# Mutating a minibinder against a MarR-type protein

The target is an HTH marR-type domain-containing protein from Paraburkholderia, possibly a single domain of it: MFDHCLYFNSSALARLVEREWASVYAPFGLTPAQGFVLRVVLASPGCLSSQVADTLGIARPTATRLIDNLSDKRLIERRQAESDGREWGVYPTRAGKALDRPINDASAEIARALRVKVGPGLFESAVSSMHGVRRALS

The starting binder has 76 residues: SDDEDLDEALDELDDFLDNYDEDDDDEEDKRVYLRISMPALRYAKERLRRSEDSEEAAAIRARIDSLLEAVAAVLR

Here is the predicted structure of the unmutated complex.
């Protein structure tokens, strides 16, 4: 039907992949979007919301909303930047830090399961091609 | 390493439980940490079962079980 359409295939695949990550992050009370924001903050404590948005390729209002969600869950907190006072860095809380290994490992496990299900060759080729197209369109 | 990271996390939780005071100003943040620790501990236990079947791994799983019980008791 739409097997040759980039928009259809990328949208349909995104929904399938979203369901996989949702299933493995749900035990931690996180959506995939929230989980990936937390992973950025854990890797770069003190980052700005604009840096989160840039890293994840999402709009700044979207990053702000996700950071607010994680702050409401007490998994991250904002601290005022010393030099400027106008910019707020985002830091993980003790609770957020406790999720570092589990959410990274859970993400790696589901990726390995999908690689087996799809087949290593097709999986690696698809990921490489999607990354290349994403870079070209950025 | 993975084993060192897990041991450190378990030690940290042990220390946290030993010093837990429900009257502290940051009590709600402390309870959130305990609540999130439970699924984190369950995940660690299950992953250890899948990847290793040794006396050392069994001892770590038993330690996790004991911590899960202690956390649940504090949260009650």
């Amino acid at each position: 039907m739409f097997d040759h359409c980039l928009y259809f295939n990328s949208s349909a695949l995104a929904r399938l992949v979203e369901r996989e990550w949702a299933s493995v992050y749900a035990p931690f009370g996180l959506t995939p979007a929230q989980g990936f924001v937390l992973r950025v903050v854990l890797a770069s404590p003190g980052c700005l919301s604009s840096q989160v948005a840039d890293t994840l390729g999402i709009a700044r209002p979207t990053a702000t909303r996700l950071i607010d969600n994680l702050s409401d869950k007490r998994l991250i907190e904002r601290r005022q930047a010393e030099s400027d006072g106008r910019e707020w860095g985002v830091y993980p809380t003790r609770a957020g830090k406790a999720l570092d290994r589990p959410i990274n490992d859970a993400s790696a496990e589901i990726a390995r399961a999908l690689r087996v299900k799809v087949g290593p060759g097709l999986f690696e080729s698809a990921v490489s091609s999607m990354h290349g197209v994403r870079r070209a369109l950025s | 390493s993975d084993d060192e990271d897990l041991d450190e996390a378990l030690d940290e939780l042990d220390d946290f439980l030993d010093n837990y005071d429900e009257d502290d100003d940051d009590e709600e943040d402390k309870r959130v940490y305990l609540r999130i620790s439970m699924p984190a501990l369950r995940y660690a236990k299950e992953r250890l079962r899948r990847s290793e079947d040794s006396e050392e791994a069994a001892a770590i799983r038993a330690r996790i079980d004991s911590l899960l019980e202690a956390v649940a008791a504090v949260l009650r």

The site is mostly helical. Target residues F28, L75, A95, A98, L99 and P102 offer nonpolar surface, bordered by basic R74, R94 and R101 and acidic D105 and E109. The binder meets it mainly through helix 2, with some contact from helix 1. Every mutation is in the binder and is judged against the best design so far. All structures and binding effects are computed estimates, and none has been tested experimentally.

## 1. What does Y33->H do?

Prediction: Affinity falls sharply, and the binder cannot be placed reliably. Y33, in helix 2, lies against the target's R94, A95 and A98. Histidine's smaller, more polar ring probably covers these alanines and the arginine's stem less well.

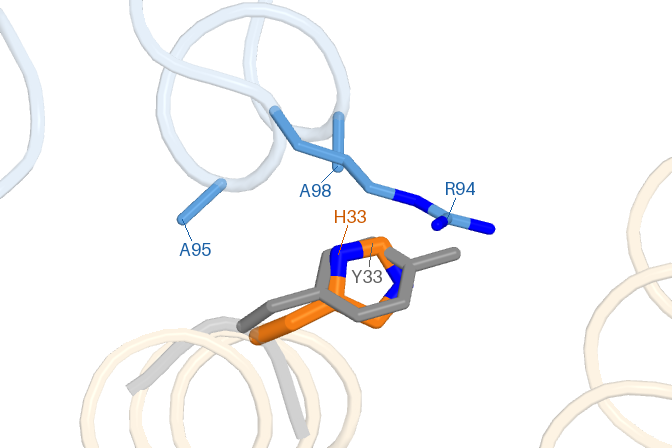
Y33->H beside target R94, A95 and A98, with the old side chain gray, the new one orange and target residues blue. In every panel, a dashed line is a polar contact in that particular model; the discussion ignores those that don't recur across predictions.

## 2. How does D29->V fare?

Prediction: Affinity stays about level, and the mutation is not kept. This helix 2 position trades a salt bridge with target R74 for contact with target T93. Binder D23 and D25 gain bridges to target R94, while binder R47 loses one to target E109. The gains and losses may cancel.

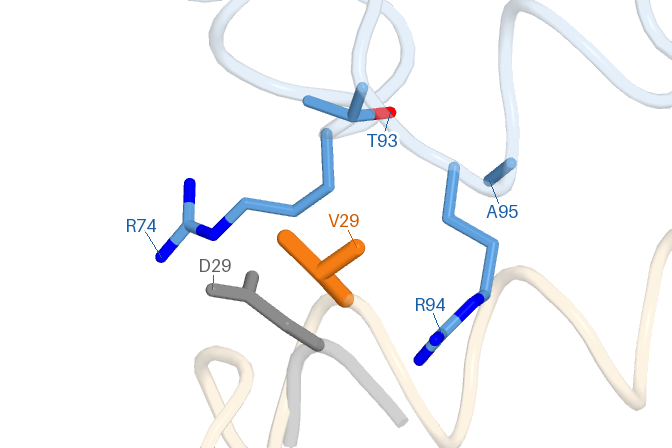
D29->V with target R74, T93, R94 and A95.

## 3. What follows from I36->Y?

Prediction: Affinity rises, and Y36 is carried forward. Isoleucine, in helix 2, touches the target's A95 and L99. Tyrosine keeps both and also reaches target L75, so its larger ring probably fills this nonpolar patch better.

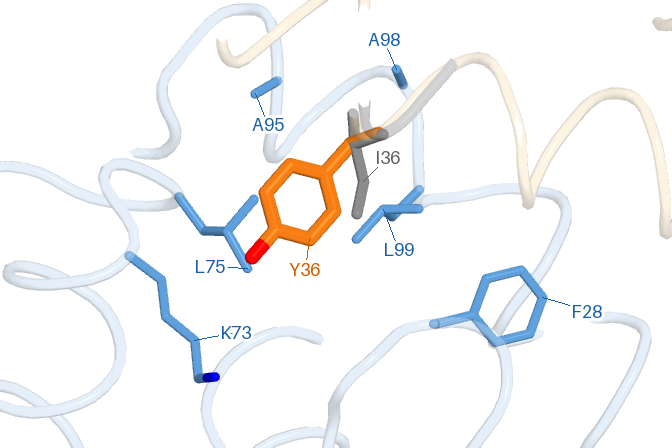
I36->Y among target F28, K73, L75, A95, A98 and L99.

## 4. Does D25->E change anything?

Prediction: There is no appreciable change in affinity, so D25 stays. The mutation lengthens an acidic loop side chain, and neither version makes lasting contact with the target here.

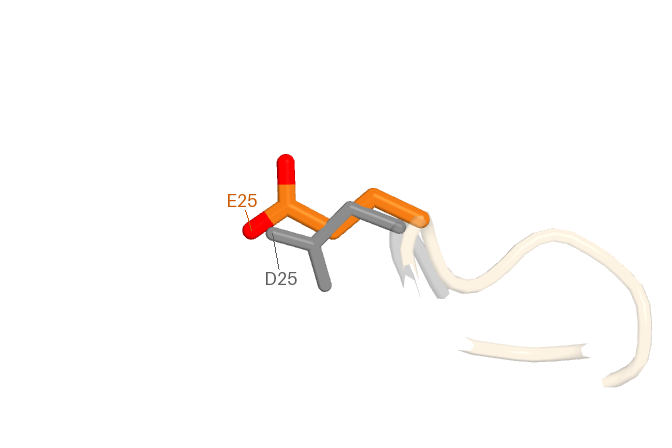
D25->E, with no target residue near enough to draw.

## 5. What happens with V32->A + Y36->S + Y43->R?

Prediction: Affinity falls steeply, with no dependable binding arrangement. Beforehand, V32 touches target R74 and Y36 covers the L75 patch. Y43 spans target F28, P102, D105, A106 and E109, hydrogen bonding to E109 and the A106 backbone. Removing both aromatic rings plausibly strips helix 2 of much of its grip, though no single mutation can be blamed.

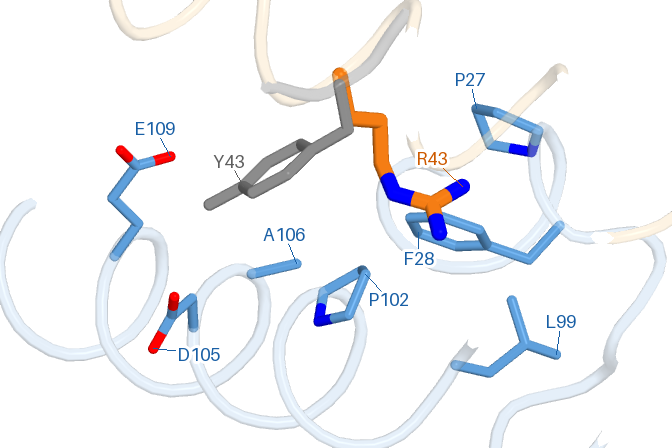
Y43->R overlaid on the earlier pose, near target F28, P102, D105, A106 and E109.

## 6. What does V32->A do alone?

Prediction: Affinity rises, and A32 joins the best design so far. Alanine still touches target R74, while binder Y36 loses contact with target A95. The contacts do not explain the gain, though alanine favors a helix more than valine does and may leave R74 more room.

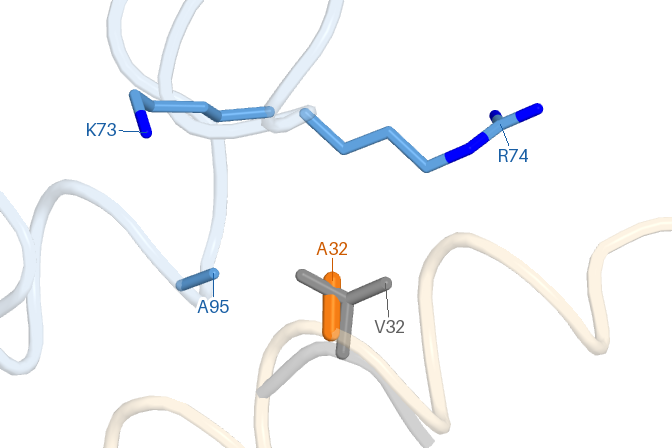
V32->A beside target K73, R74 and A95.

## 7. How does D25->E fare alongside A32?

Prediction: Affinity holds roughly steady, and D25 is retained. As in step 4, neither acid engages the target consistently from this loop position.

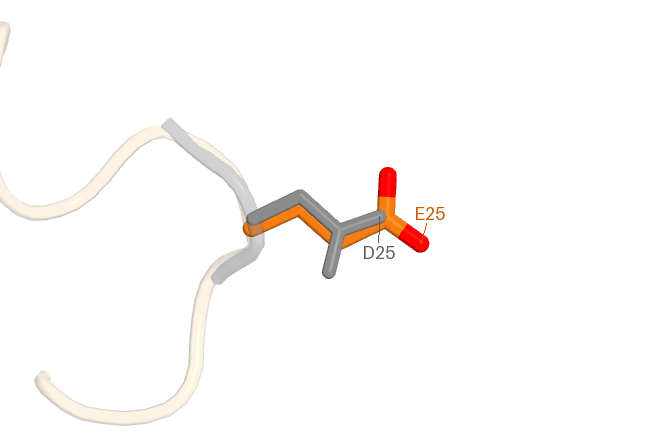
D25->E, with no target residue within drawing range.

## 8. What comes of E28->L + D29->M + A32->L?

Prediction: A large fall in affinity follows, and the binder's position becomes uncertain. All three original helix 2 residues meet target R74, D29 through a salt bridge. Replacing them with sizeable nonpolar side chains removes negative charge and may crowd the arginine. Their separate effects are unresolved.

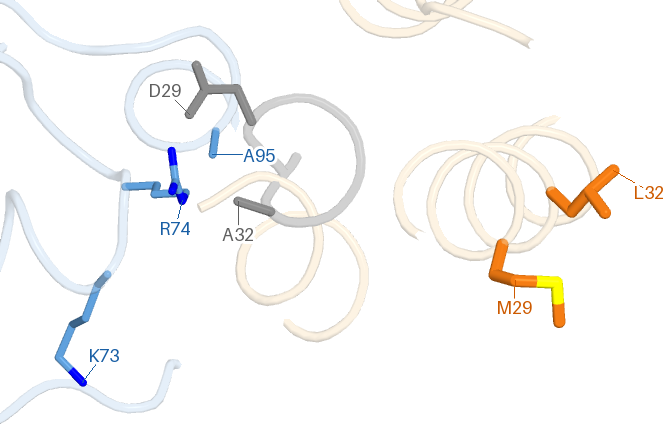
D29->M + A32->L overlaid on the earlier pose, with target K73, R74 and A95.

## 9. What about D2->Y + A32->W + S37->M?

Prediction: Affinity falls substantially. In helix 1, Y2 gives up the salt bridge to target R101. W32 still touches target R74, but binder E28 and D29 lose hold of it. M37, like serine, only grazes target A98.

Binder Y36 gains a hydrogen bond to the target's K73 backbone and contact with A95, apparently too little to compensate. Lost charge pairing and bulk at position 32 are both plausible causes.

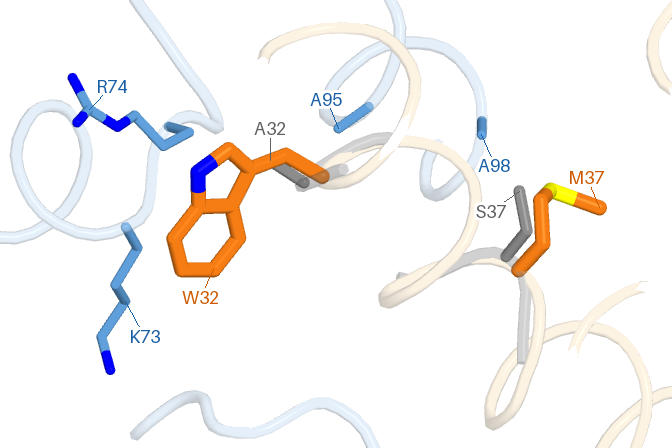
A32->W + S37->M near target K73, R74, A95 and A98.

## 10. What results from D21->E + D24->P + Y36->F?

Prediction: Affinity rises, and all three mutations are kept. F36 retains the contacts with target L75 and L99 and adds K73. Position 21, in helix 1, and position 24, in the loop, have no persistent target contact before or after.

Nearby, binder D23 and D25 now form salt bridges with target R94, and binder D26 with target R74. Proline may steady the loop so that these acids face the arginines, but no mutation is tested alone.

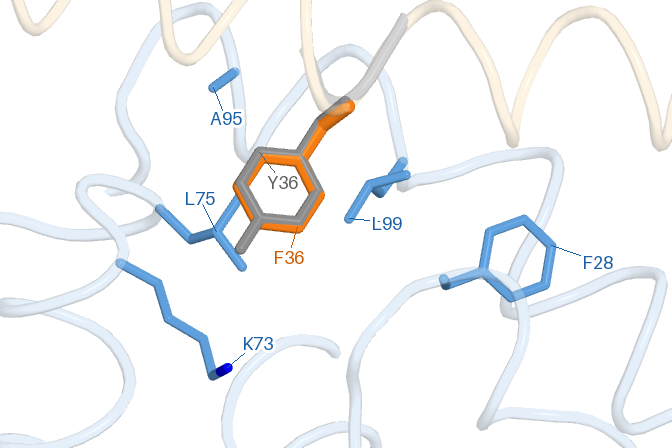
Y36->F among target F28, K73, L75, A95 and L99.

## 11. What is the effect of P39->L?

Prediction: Affinity falls sharply, leaving no trustworthy model of the complex. P39 sits within helix 2, against target F28. Leucine usually suits a helix better, but here proline's compact ring, or the bend it can impose, may be what fits the target.

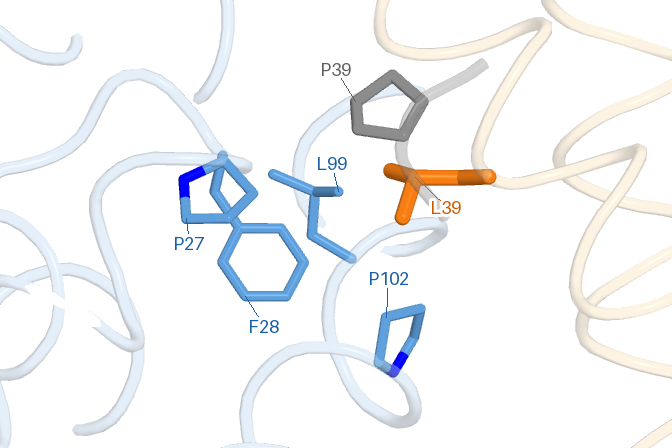
P39->L near target P27, F28, L99 and P102.

## 12. Where does E28->P lead?

Prediction: Affinity falls. P28, early in helix 2, still touches target R74, but binder D23, D25 and D26 lose their bridges to target R94 and R74. Proline here removes a negative charge and may redirect the preceding loop.

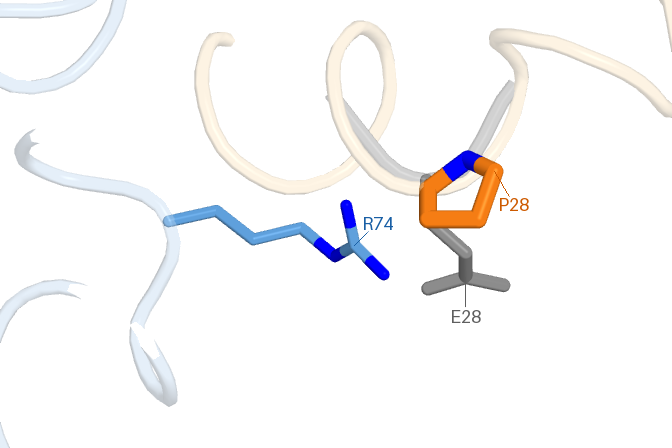
E28->P beside target R74.

## 13. What does F36->L do?

Prediction: The fall in affinity is large. Leucine keeps contact with target L75 and L99 but no longer reaches K73. Together with step 3, this suggests that the patch prefers a broad aromatic ring to a branched aliphatic side chain.

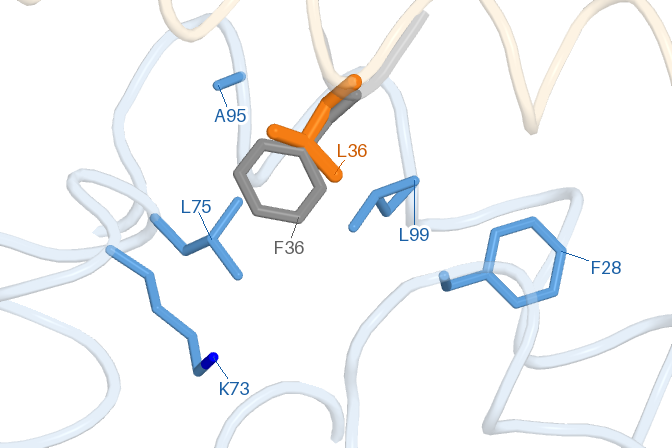
F36->L among target F28, K73, L75, A95 and L99.

## 14. How does D26->G turn out?

Prediction: Affinity falls. Glycine cannot make this loop position's salt bridge to target R74, and binder D23 and D25 also let go of target R94. Added flexibility may unsettle the whole loop.

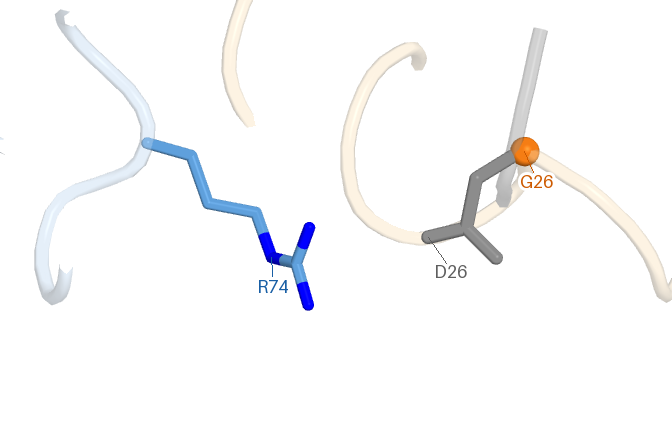
D26->G beside target R74.

## 15. What happens with D2->Y + F36->L + A40->E?

Prediction: Affinity falls heavily, and no reliable pose emerges. The mutations remove the acid that pairs with target R101, take the ring off the L75 patch, and put a charge where A40 in helix 2 touches nonpolar target P102. F36->L is very costly alone, so the other mutations' share is unknown.

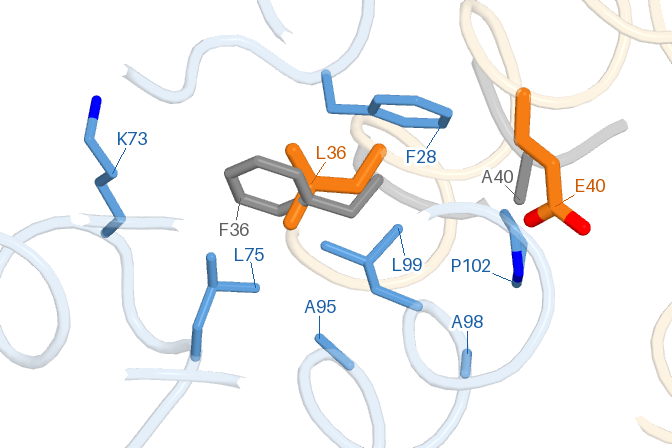
F36->L + A40->E overlaid on the earlier pose, near target F28, K73, L75, L99 and P102.

## 16. How does A32->I compare?

Prediction: Affinity falls. Isoleucine still touches target R74, but binder F36 loses target K73. Binder D29 moves away from the like-charged target E77, evidently without enough benefit. As with valine, a branched side chain may hinder helix 2 from seating closely.

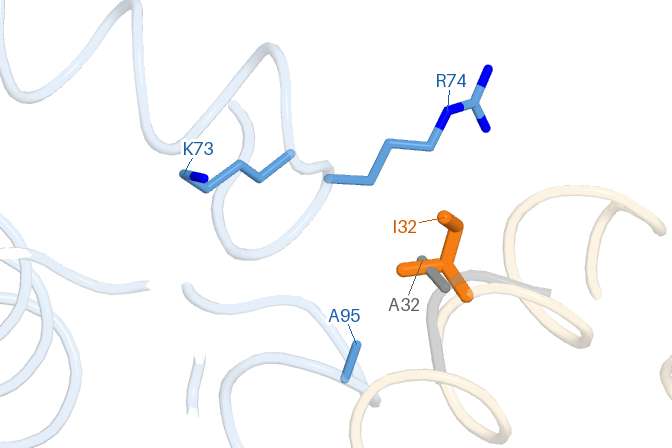
A32->I beside target K73, R74 and A95.

## 17. What follows from D23->M?

Prediction: Affinity falls a long way. Methionine forfeits this loop position's salt bridge to target R94. In helix 1, binder D2 and D5 also lose their bridges to target R101, and binder E8 comes near the like-charged target D105. Such distant changes suggest that the whole binder shifts.

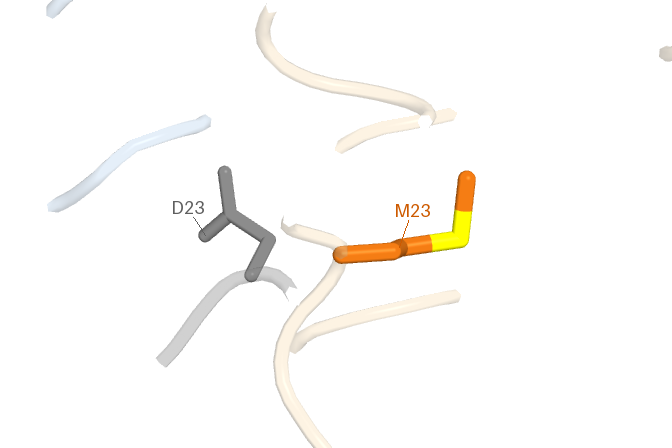
D23->M with the old binder overlaid on the new pose and no target residue near enough to draw.

## Which design is best overall?

The design from step 10 leads, with predicted affinity far above the start and a confidently modeled interface. It carries D21->E + D24->P + V32->A + I36->F.

Its sequence is: SDDEDLDEALDELDDFLDNYEEDPDDEEDKRAYLRFSMPALRYAKERLRRSEDSEEAAAIRARIDSLLEAVAAVLR

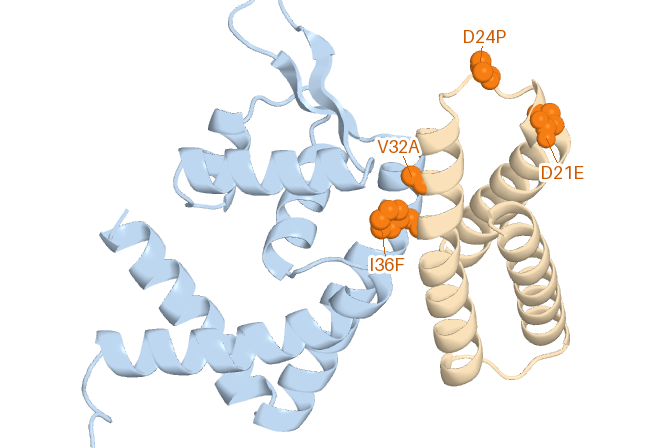
The final complex, with the target pale blue, the binder pale orange and side chains that differ from the start as orange spheres.

## What does this target want from a binder?

The predictions favor aromatic rings along helix 2: Y33 against target R94, A95 and A98, and phenylalanine or tyrosine at 36 against target L75 and L99. Binder Y43 adds broad contact and hydrogen bonds from target F28 across to E109, though it is never mutated alone. Between the rings, compact residues are favored: alanine at 32 beside target R74 and proline at 39 against target F28. Binder A40 likewise sits against target P102.

Around this core, the models favor complementary charges. Binder D23 and D26, each costly to replace, pair with target R94 and R74. Binder D2 and D5 meet target R101, while binder R47 and R50 meet target D105 and E109. Position 29 is more forgiving, at least in the starting design.

The predictions argue against histidine at 33, aliphatic side chains at 36, bulk at 32, leucine at 39, proline at 28, and removing the loop's negative charge at 23 or 26.